Target, a nucleotidyltransferase domain-containing protein from Chloroflexota (possibly just one domain of it): MISPEKMAEYRRTAQKRQATAVAKLDERFALGQTIARELADLLRADFGAEQVFLFGSLTDRDLFHTRSDIDLAAWGIAEGRYLAAVAAVTGHQTAFSVDLVRLVETEGIAL

Starting binder, an 81-residue minibinder: EEEEEEEESVEVLEEVFDERIQALKDLFKIAKSPLLKEIIKAFIEKFIRSFSSAKSRRSKRAVLRKVRENEISFKKAIAQQ

In silico complex, binder last:
């Protein structure tokens, strides 16, 4: 028979473990946003990006999970530099997988 | 812990993927910002390529999850127009 005092102890322990897991996820979310900013700076400085946008689960804590990646879209990267930019953002760190899409102006039909 | 469902076939995953891509194309039509339209278009093209390149059910499922997460992100961006 479990005493009320023992049951209270079990509840406190379970609550502490859940709080720790939430805190770790919060820390990872903040880390992902920090890294996304670093990647945006790298893309602007080294690859001519004019604008960089963040999408996906790093935009909303409720969508975020431990295996979330960093989804970026960038304007201004020359086509010939795209693969180098992908390599640079992928190799910058290992905590997150990074997806980078290059935005292209397609309305300019030049003949 | 995550358990993989053995009931999903590649054909089912392909059907679900096509449905989600169509949902993204519908968001593209609704988006008013030319910039947002280009972002949605670029991600649609990337997801189609990623899904086609994914060889296992597990990797196809991973692409599909990313599509769903970005669909939500795009809906929020459209709502803020």

The site on the target includes strands bearing the hydrophobic F53, A73, W75 and V101 and the acidic D71 and D99. Loops add F55, G56, D60, H65, D69 and a stretch from L103 to L111, and a helix supplies L63.

All structures and outcomes here are computer predictions, and none is a laboratory measurement. Each mutant is compared with the baseline, the best design so far. The first baseline is the starting binder, which has no reliably predicted position on the target.

## Mutant 1: E38R and K46R

With E38R and K46R in the binder's second helix, the modelled interface is about as good as before. R38 lies against the target's W75 and E107 and forms salt bridges with E105 and E107. R46 pairs with the target's D99 and touches V101. The charges are complementary, yet these contacts do not translate into a gain, and neither replacement is kept.

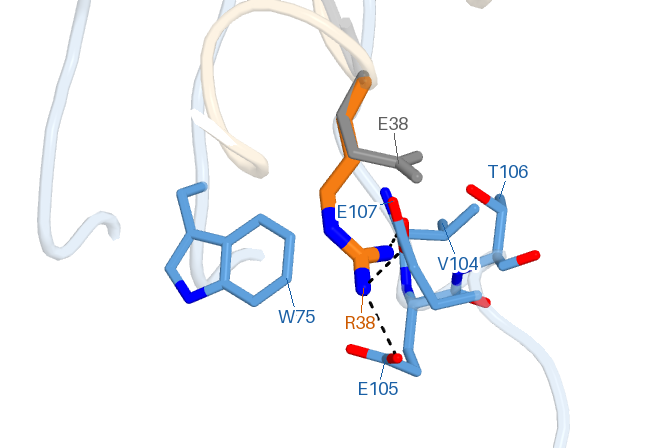
E38R beside the target's W75, E105 and E107, with the old side chain in gray, the new one in orange and target residues in blue. The close-ups each come from a single predicted structure, whose polar contacts are dashed; the text counts only contacts that most of the models share.

## Mutant 2: L35I and F43M

L35I and F43M, also in the second helix, are together expected to help. The binder now takes up a defined position, with I35 against the target's F53 and W75, and M43 against F55. Branched isoleucine and flexible methionine may fit these aromatic rings better than their predecessors, though the credit cannot be divided. Both enter the baseline.

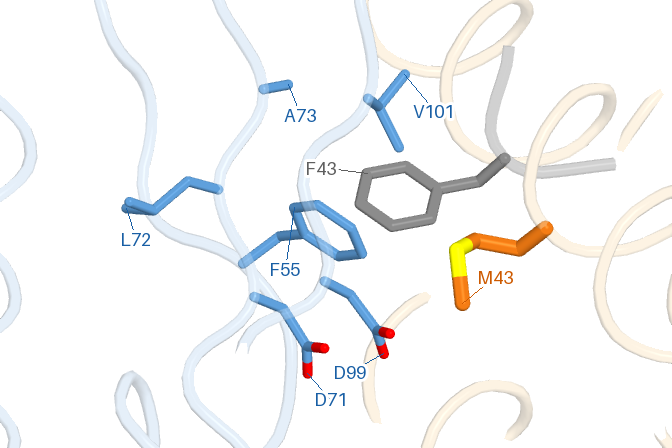
F43M with the target's F55, A73 and V101.

## Mutant 3: E38W and R65L

When E38W is combined with R65L in the third helix, the modelled interface deteriorates. In the baseline, E38 rests on the target's L103 and V104 and hydrogen bonds to the V104 backbone, while R65 has no lasting partner. The mutant can no longer be placed with confidence. Tryptophan may be too bulky here, but L65 could also be responsible. Both are dropped.

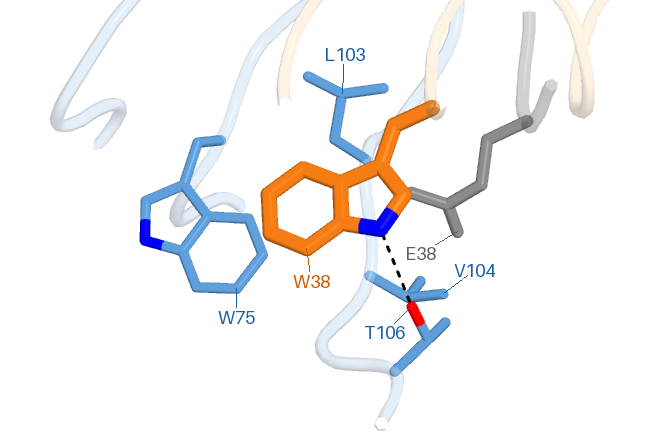
E38W near the target's W75, L103 and V104.

## Mutant 4: K66Y

K66Y, in the third helix, is expected to hurt. The binder's K66 forms salt bridges with the target's D69, D71 and D99, and with tyrosine there is no dependable pose. A neutral ring cannot offset clustered negative charge, which probably explains the loss. Lysine stays.

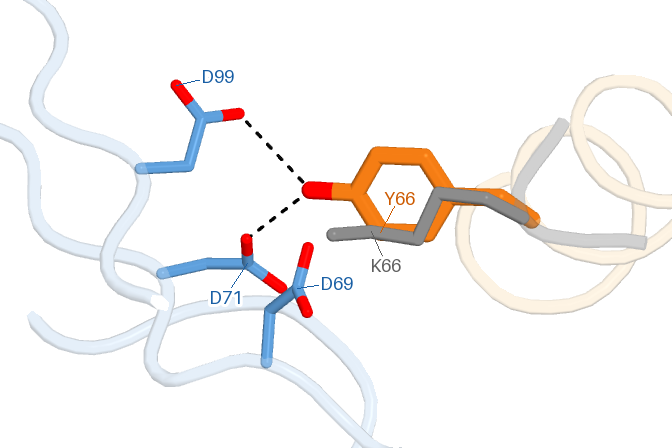
K66Y and the target's D69, D71 and D99.

## Mutant 5: R65Q and N70L

The third-helix pair R65Q and N70L makes the modelled interface improve greatly. Where N70 only grazed the target's F55, L70 sits against it, and neither R65 nor Q65 holds a steady contact. The binder's E38 also shifts from the target's L103 and V104 to W75. A nonpolar side chain meeting an aromatic ring is the likeliest source of the gain, although N70L is not tested alone. Both replacements join the baseline.

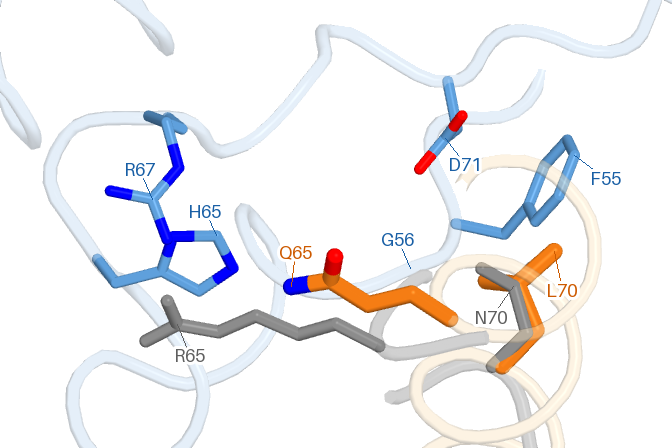
N70L and R65Q with the target's F55, G56 and H65.

## Mutant 6: F74Y

With F74Y in the third helix, the modelled interface deteriorates sharply. The binder's F74 lies against the target's F55, whereas Y74 hardly reaches it. Tyrosine adds only a hydroxyl, so the contact seems to have little tolerance for extra size or polarity. Phenylalanine is retained.

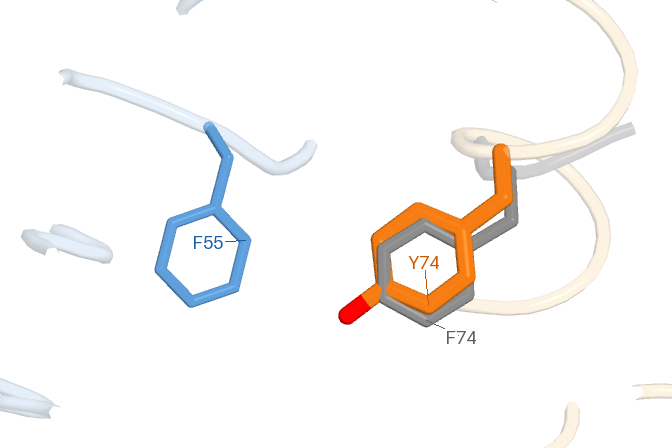
F74Y next to the target's F55.

## Mutant 7: I39Y

The second-helix replacement I39Y is expected to hurt. I39 touches the target's F55 and A73, and Y39 keeps these while extending to V101. The binder's E38 regains L103 and the V104 backbone on the target, but M43, L70 and F74 all lose hold of F55. The larger ring appears to displace its neighbours, and the baseline is unchanged.

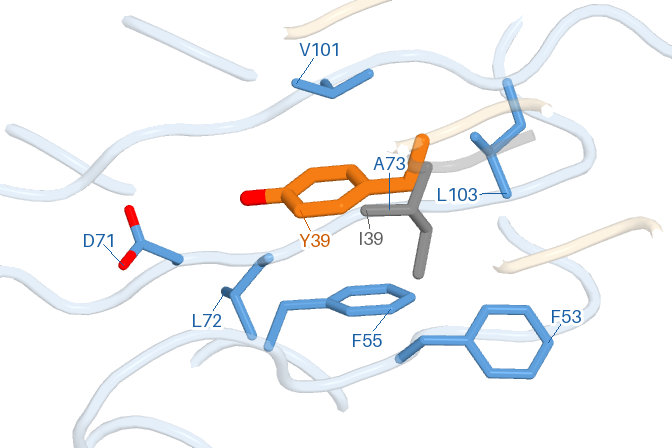
I39Y among the target's F55, A73 and V101.

## Mutant 8: E38D and L70F

Combining E38D with L70F is expected to hurt badly. E38 rested on the target's W75, while the shorter D38 merely brushes W75, L103, V104 and T106. F70 meets the target's F55 as L70 did, but the binder's F74 loses that ring and K66 loses its salt bridge to D71. Shortening at one position or crowding at the other could be the cause, and neither replacement is kept.

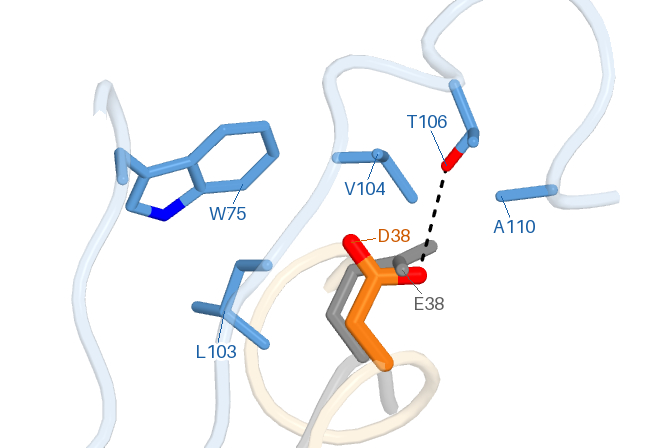
E38D near the target's W75, L103, V104 and T106.

## Mutant 9: I39A

I39A causes the modelled interface to deteriorate severely. The isoleucine lay against the target's F55 and A73, and with alanine the binder has no trustworthy placement at all. A lone methyl group probably leaves a gap in the hydrophobic contact. I39 stays.

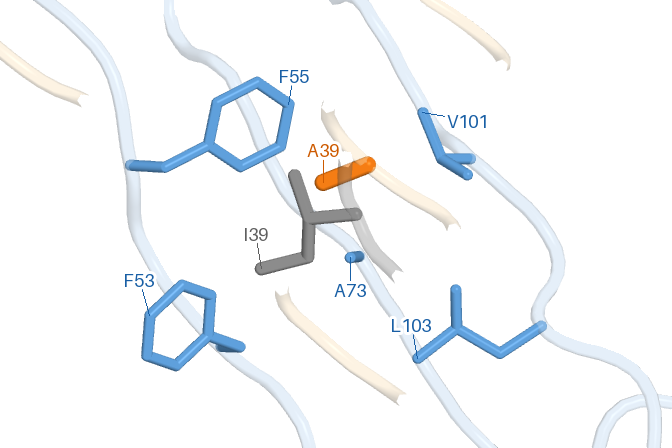
I39A with the target's F53, F55 and A73.

## Mutant 10: S73M

After S73M in the third helix, the modelled interface deteriorates. The binder's S73 sits against the target's G56, and methionine reaches F55 and L63 as well. However, the binder's F74 comes off F55, and E38 moves from the target's W75 back to L103 and V104. Glycine lets a helix approach closely, which may suit a small side chain better than a long one. Serine is retained.

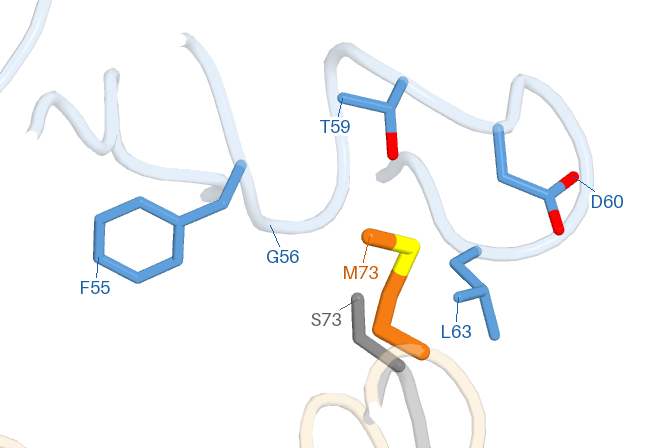
S73M beside the target's F55, G56 and L63.

## Mutant 11: E38L

E38L on its own is expected to help. Glutamate and leucine both rest on the target's W75, so the partner is the same and the difference presumably lies in the chemistry. Leucine offers the indole ring a nonpolar surface and removes a negative charge from the vicinity of the target's E105. L38 becomes part of the baseline.

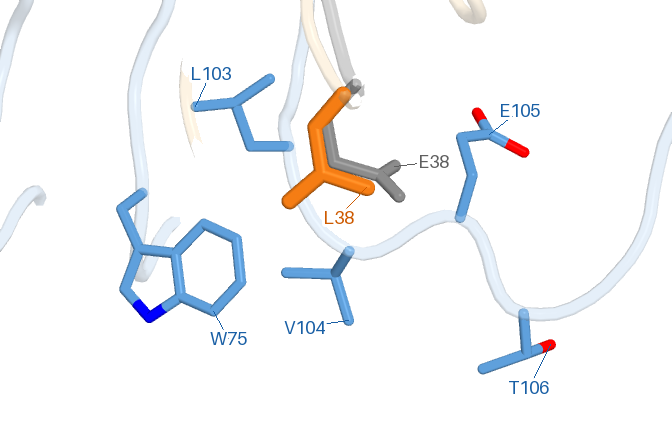
E38L with the target's W75, L103 and E105.

## Mutant 12: F28L and F74L

With F28L in the first helix and F74L in the third, the modelled interface deteriorates markedly. F28 touched the target's L111 and F74 touched F55, but neither leucine finds a steady partner. The binder's K76 gains contact with the target's D60, while K66 loses its salt bridge to D71. Leucine may lack the reach of phenylalanine at either position. Both replacements are dropped.

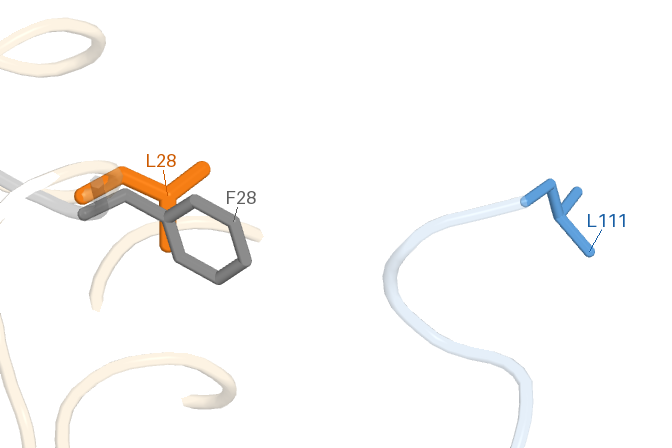
F28L and the target's L111.

## Mutant 13: L70F

L70F, now made alone, is expected to hurt a great deal. F70 still contacts the target's F55, but the binder's F74, a helical turn away, no longer does. The added ring probably takes up room that F74 needs. This replacement could therefore account for much of the loss in mutant 8, leaving the effect of E38D unresolved. L70 stays.

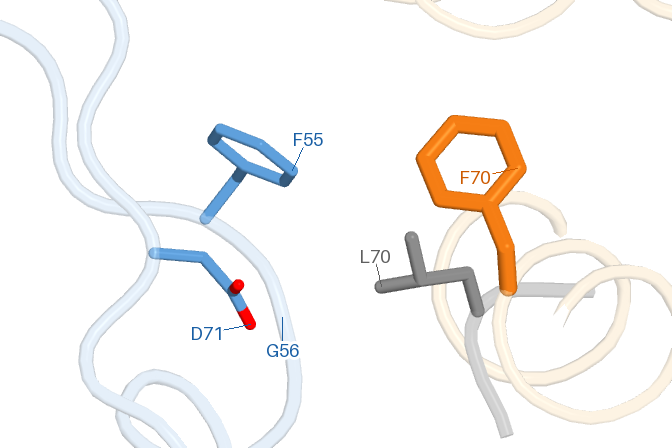
L70F with the target's F55, G56 and D71.

## Mutant 14: K66R

K66R leaves the modelled interface essentially unchanged. In this baseline K66 forms salt bridges with the target's D69 and D71. Arginine preserves them, lies closely against D69 and also pairs with D99. The added bridge brings no evident benefit, suggesting that either positive side chain serves. The baseline keeps lysine.

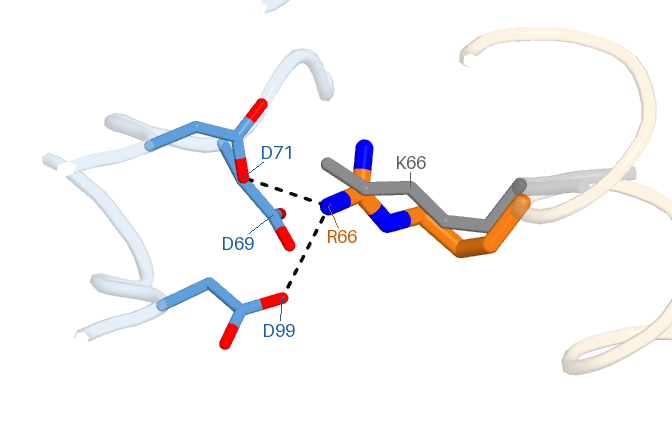
K66R facing the target's D69, D71 and D99.

## Mutant 15: I39L

The modelled interface deteriorates with I39L. Leucine keeps the contact with the target's F55 but loses A73. Along the third helix, the binder's S73 leaves the target's G56 and F74 leaves F55. The two side chains are equal in size, so the branching of isoleucine seems to matter, perhaps by setting how both helices sit. I39 is retained.

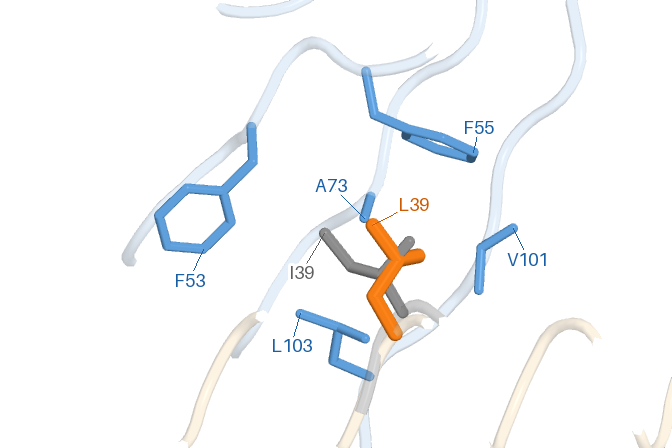
I39L among the target's F53, F55 and A73.

## Mutant 16: I35M

I35M is expected neither to help nor to hurt. Isoleucine and methionine both lie against the target's F53, with no other change in contacts. This position appears less particular about hydrophobic shape than position 39. The baseline keeps I35.

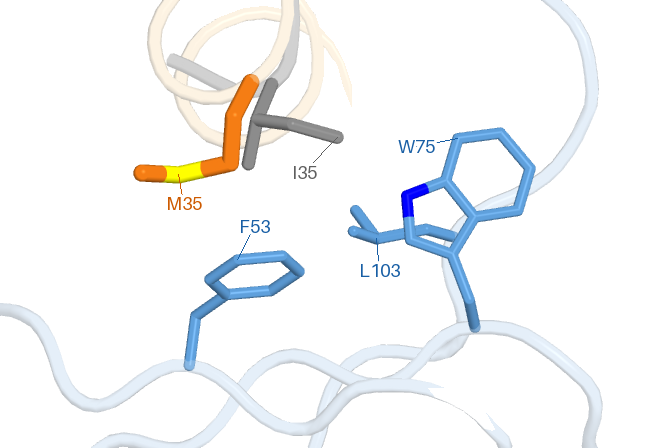
I35M near the target's F53 and W75.

## Mutant 17: E45R and E69P

E45R in the second helix and E69P in the third make the modelled interface deteriorate steeply. E45 rested on the target's I109, whereas R45 only skims T106. The binder's E69 touched and hydrogen bonded to the target's H65, and proline does neither.

New hydrogen bonds run from the binder's K41 to the target's T106 and from S73 to the G56 backbone, but K66 loses its salt bridges to the target's D69 and D71. Proline may distort the helix that carries K66, although the replacements cannot be separated. Neither is kept.

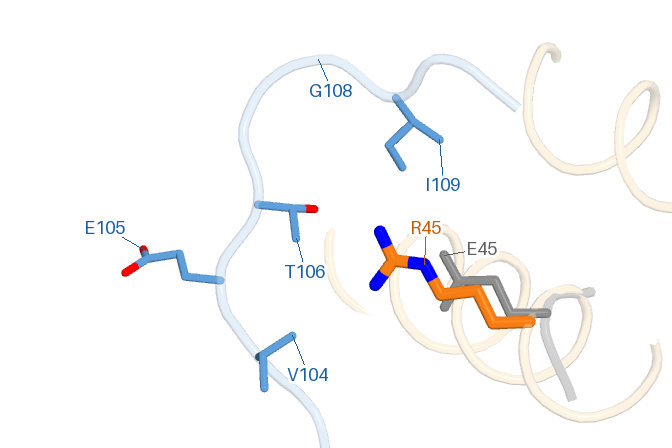
E45R with the target's T106 and I109.

## Mutant 18: I48L and F74Y

Pairing I48L in the second helix with F74Y is expected to hurt. Position 48 makes no consistent target contact with either side chain. Y74 again has only a glancing contact with the target's F55, while the binder's M43 picks up V101. The tyrosine is the likelier cause, given mutant 6, though the loss is smaller here and the baseline differs. Both are dropped.

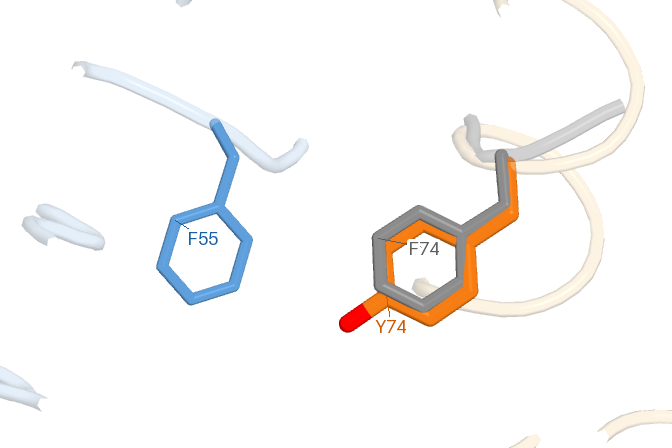
F74Y beside the target's F55.

## Mutant 19: K66Q

With K66Q, the modelled interface deteriorates. The salt bridges to the target's D69 and D71 disappear, and glutamine makes only faint contact with D69. Since arginine is tolerated while tyrosine and glutamine are not, positive charge appears to be the requirement. K66 stays.

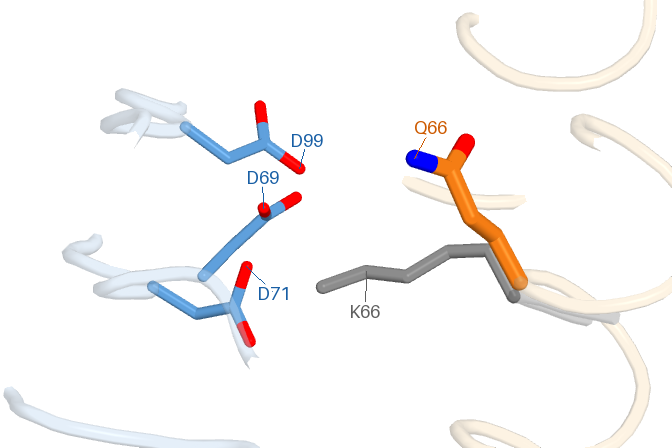
K66Q near the target's D69, D71 and D99.

## What the target wants

The best design overall is mutant 11, which carries L35I, E38L, F43M, R65Q and N70L. Its modelled interface is confidently placed and far better than that of the starting binder.

Final binder: EEEEEEEESVEVLEEVFDERIQALKDLFKIAKSPILKLIIKAMIEKFIRSFSSAKSRRSKRAVLQKVRELEISFKKAIAQQ

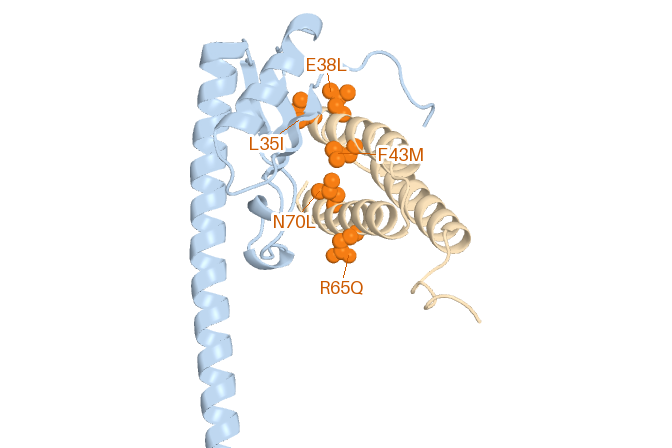
The whole final complex, with the target in pale blue, the binder in pale orange and side chains that differ from the start as orange spheres.

The predictions favor a closely fitted hydrophobic group around the target's F55, supplied by the binder's I39, M43, L70 and F74. Position 39 does best with isoleucine, position 70 with leucine and position 74 with phenylalanine. Nearby, they favor an aliphatic or methionine side chain at binder position 35 for the target's F53, leucine at 38 for W75, and a small serine at 73 opposite G56. Position 66 needs lysine or arginine to meet the target's D69 and D71.

Around this core, the binder's K46 pairs with the target's D99, E69 hydrogen bonds to H65, and K76 pairs with D60 and joins I72 against L63. The binder's K25, F28 and K41 meet the target's L111, and E45 meets I109. None of these positions is varied alone, so their individual importance is uncertain.

The predictions argue against extra bulk at binder positions 39, 70 and 73, alanine or leucine at 39, a hydroxyl on the ring at 74, and a neutral residue at 66. Proline within the third helix is also suspect. Above all, they disfavor reaching for new target contacts at the cost of the fit around F55.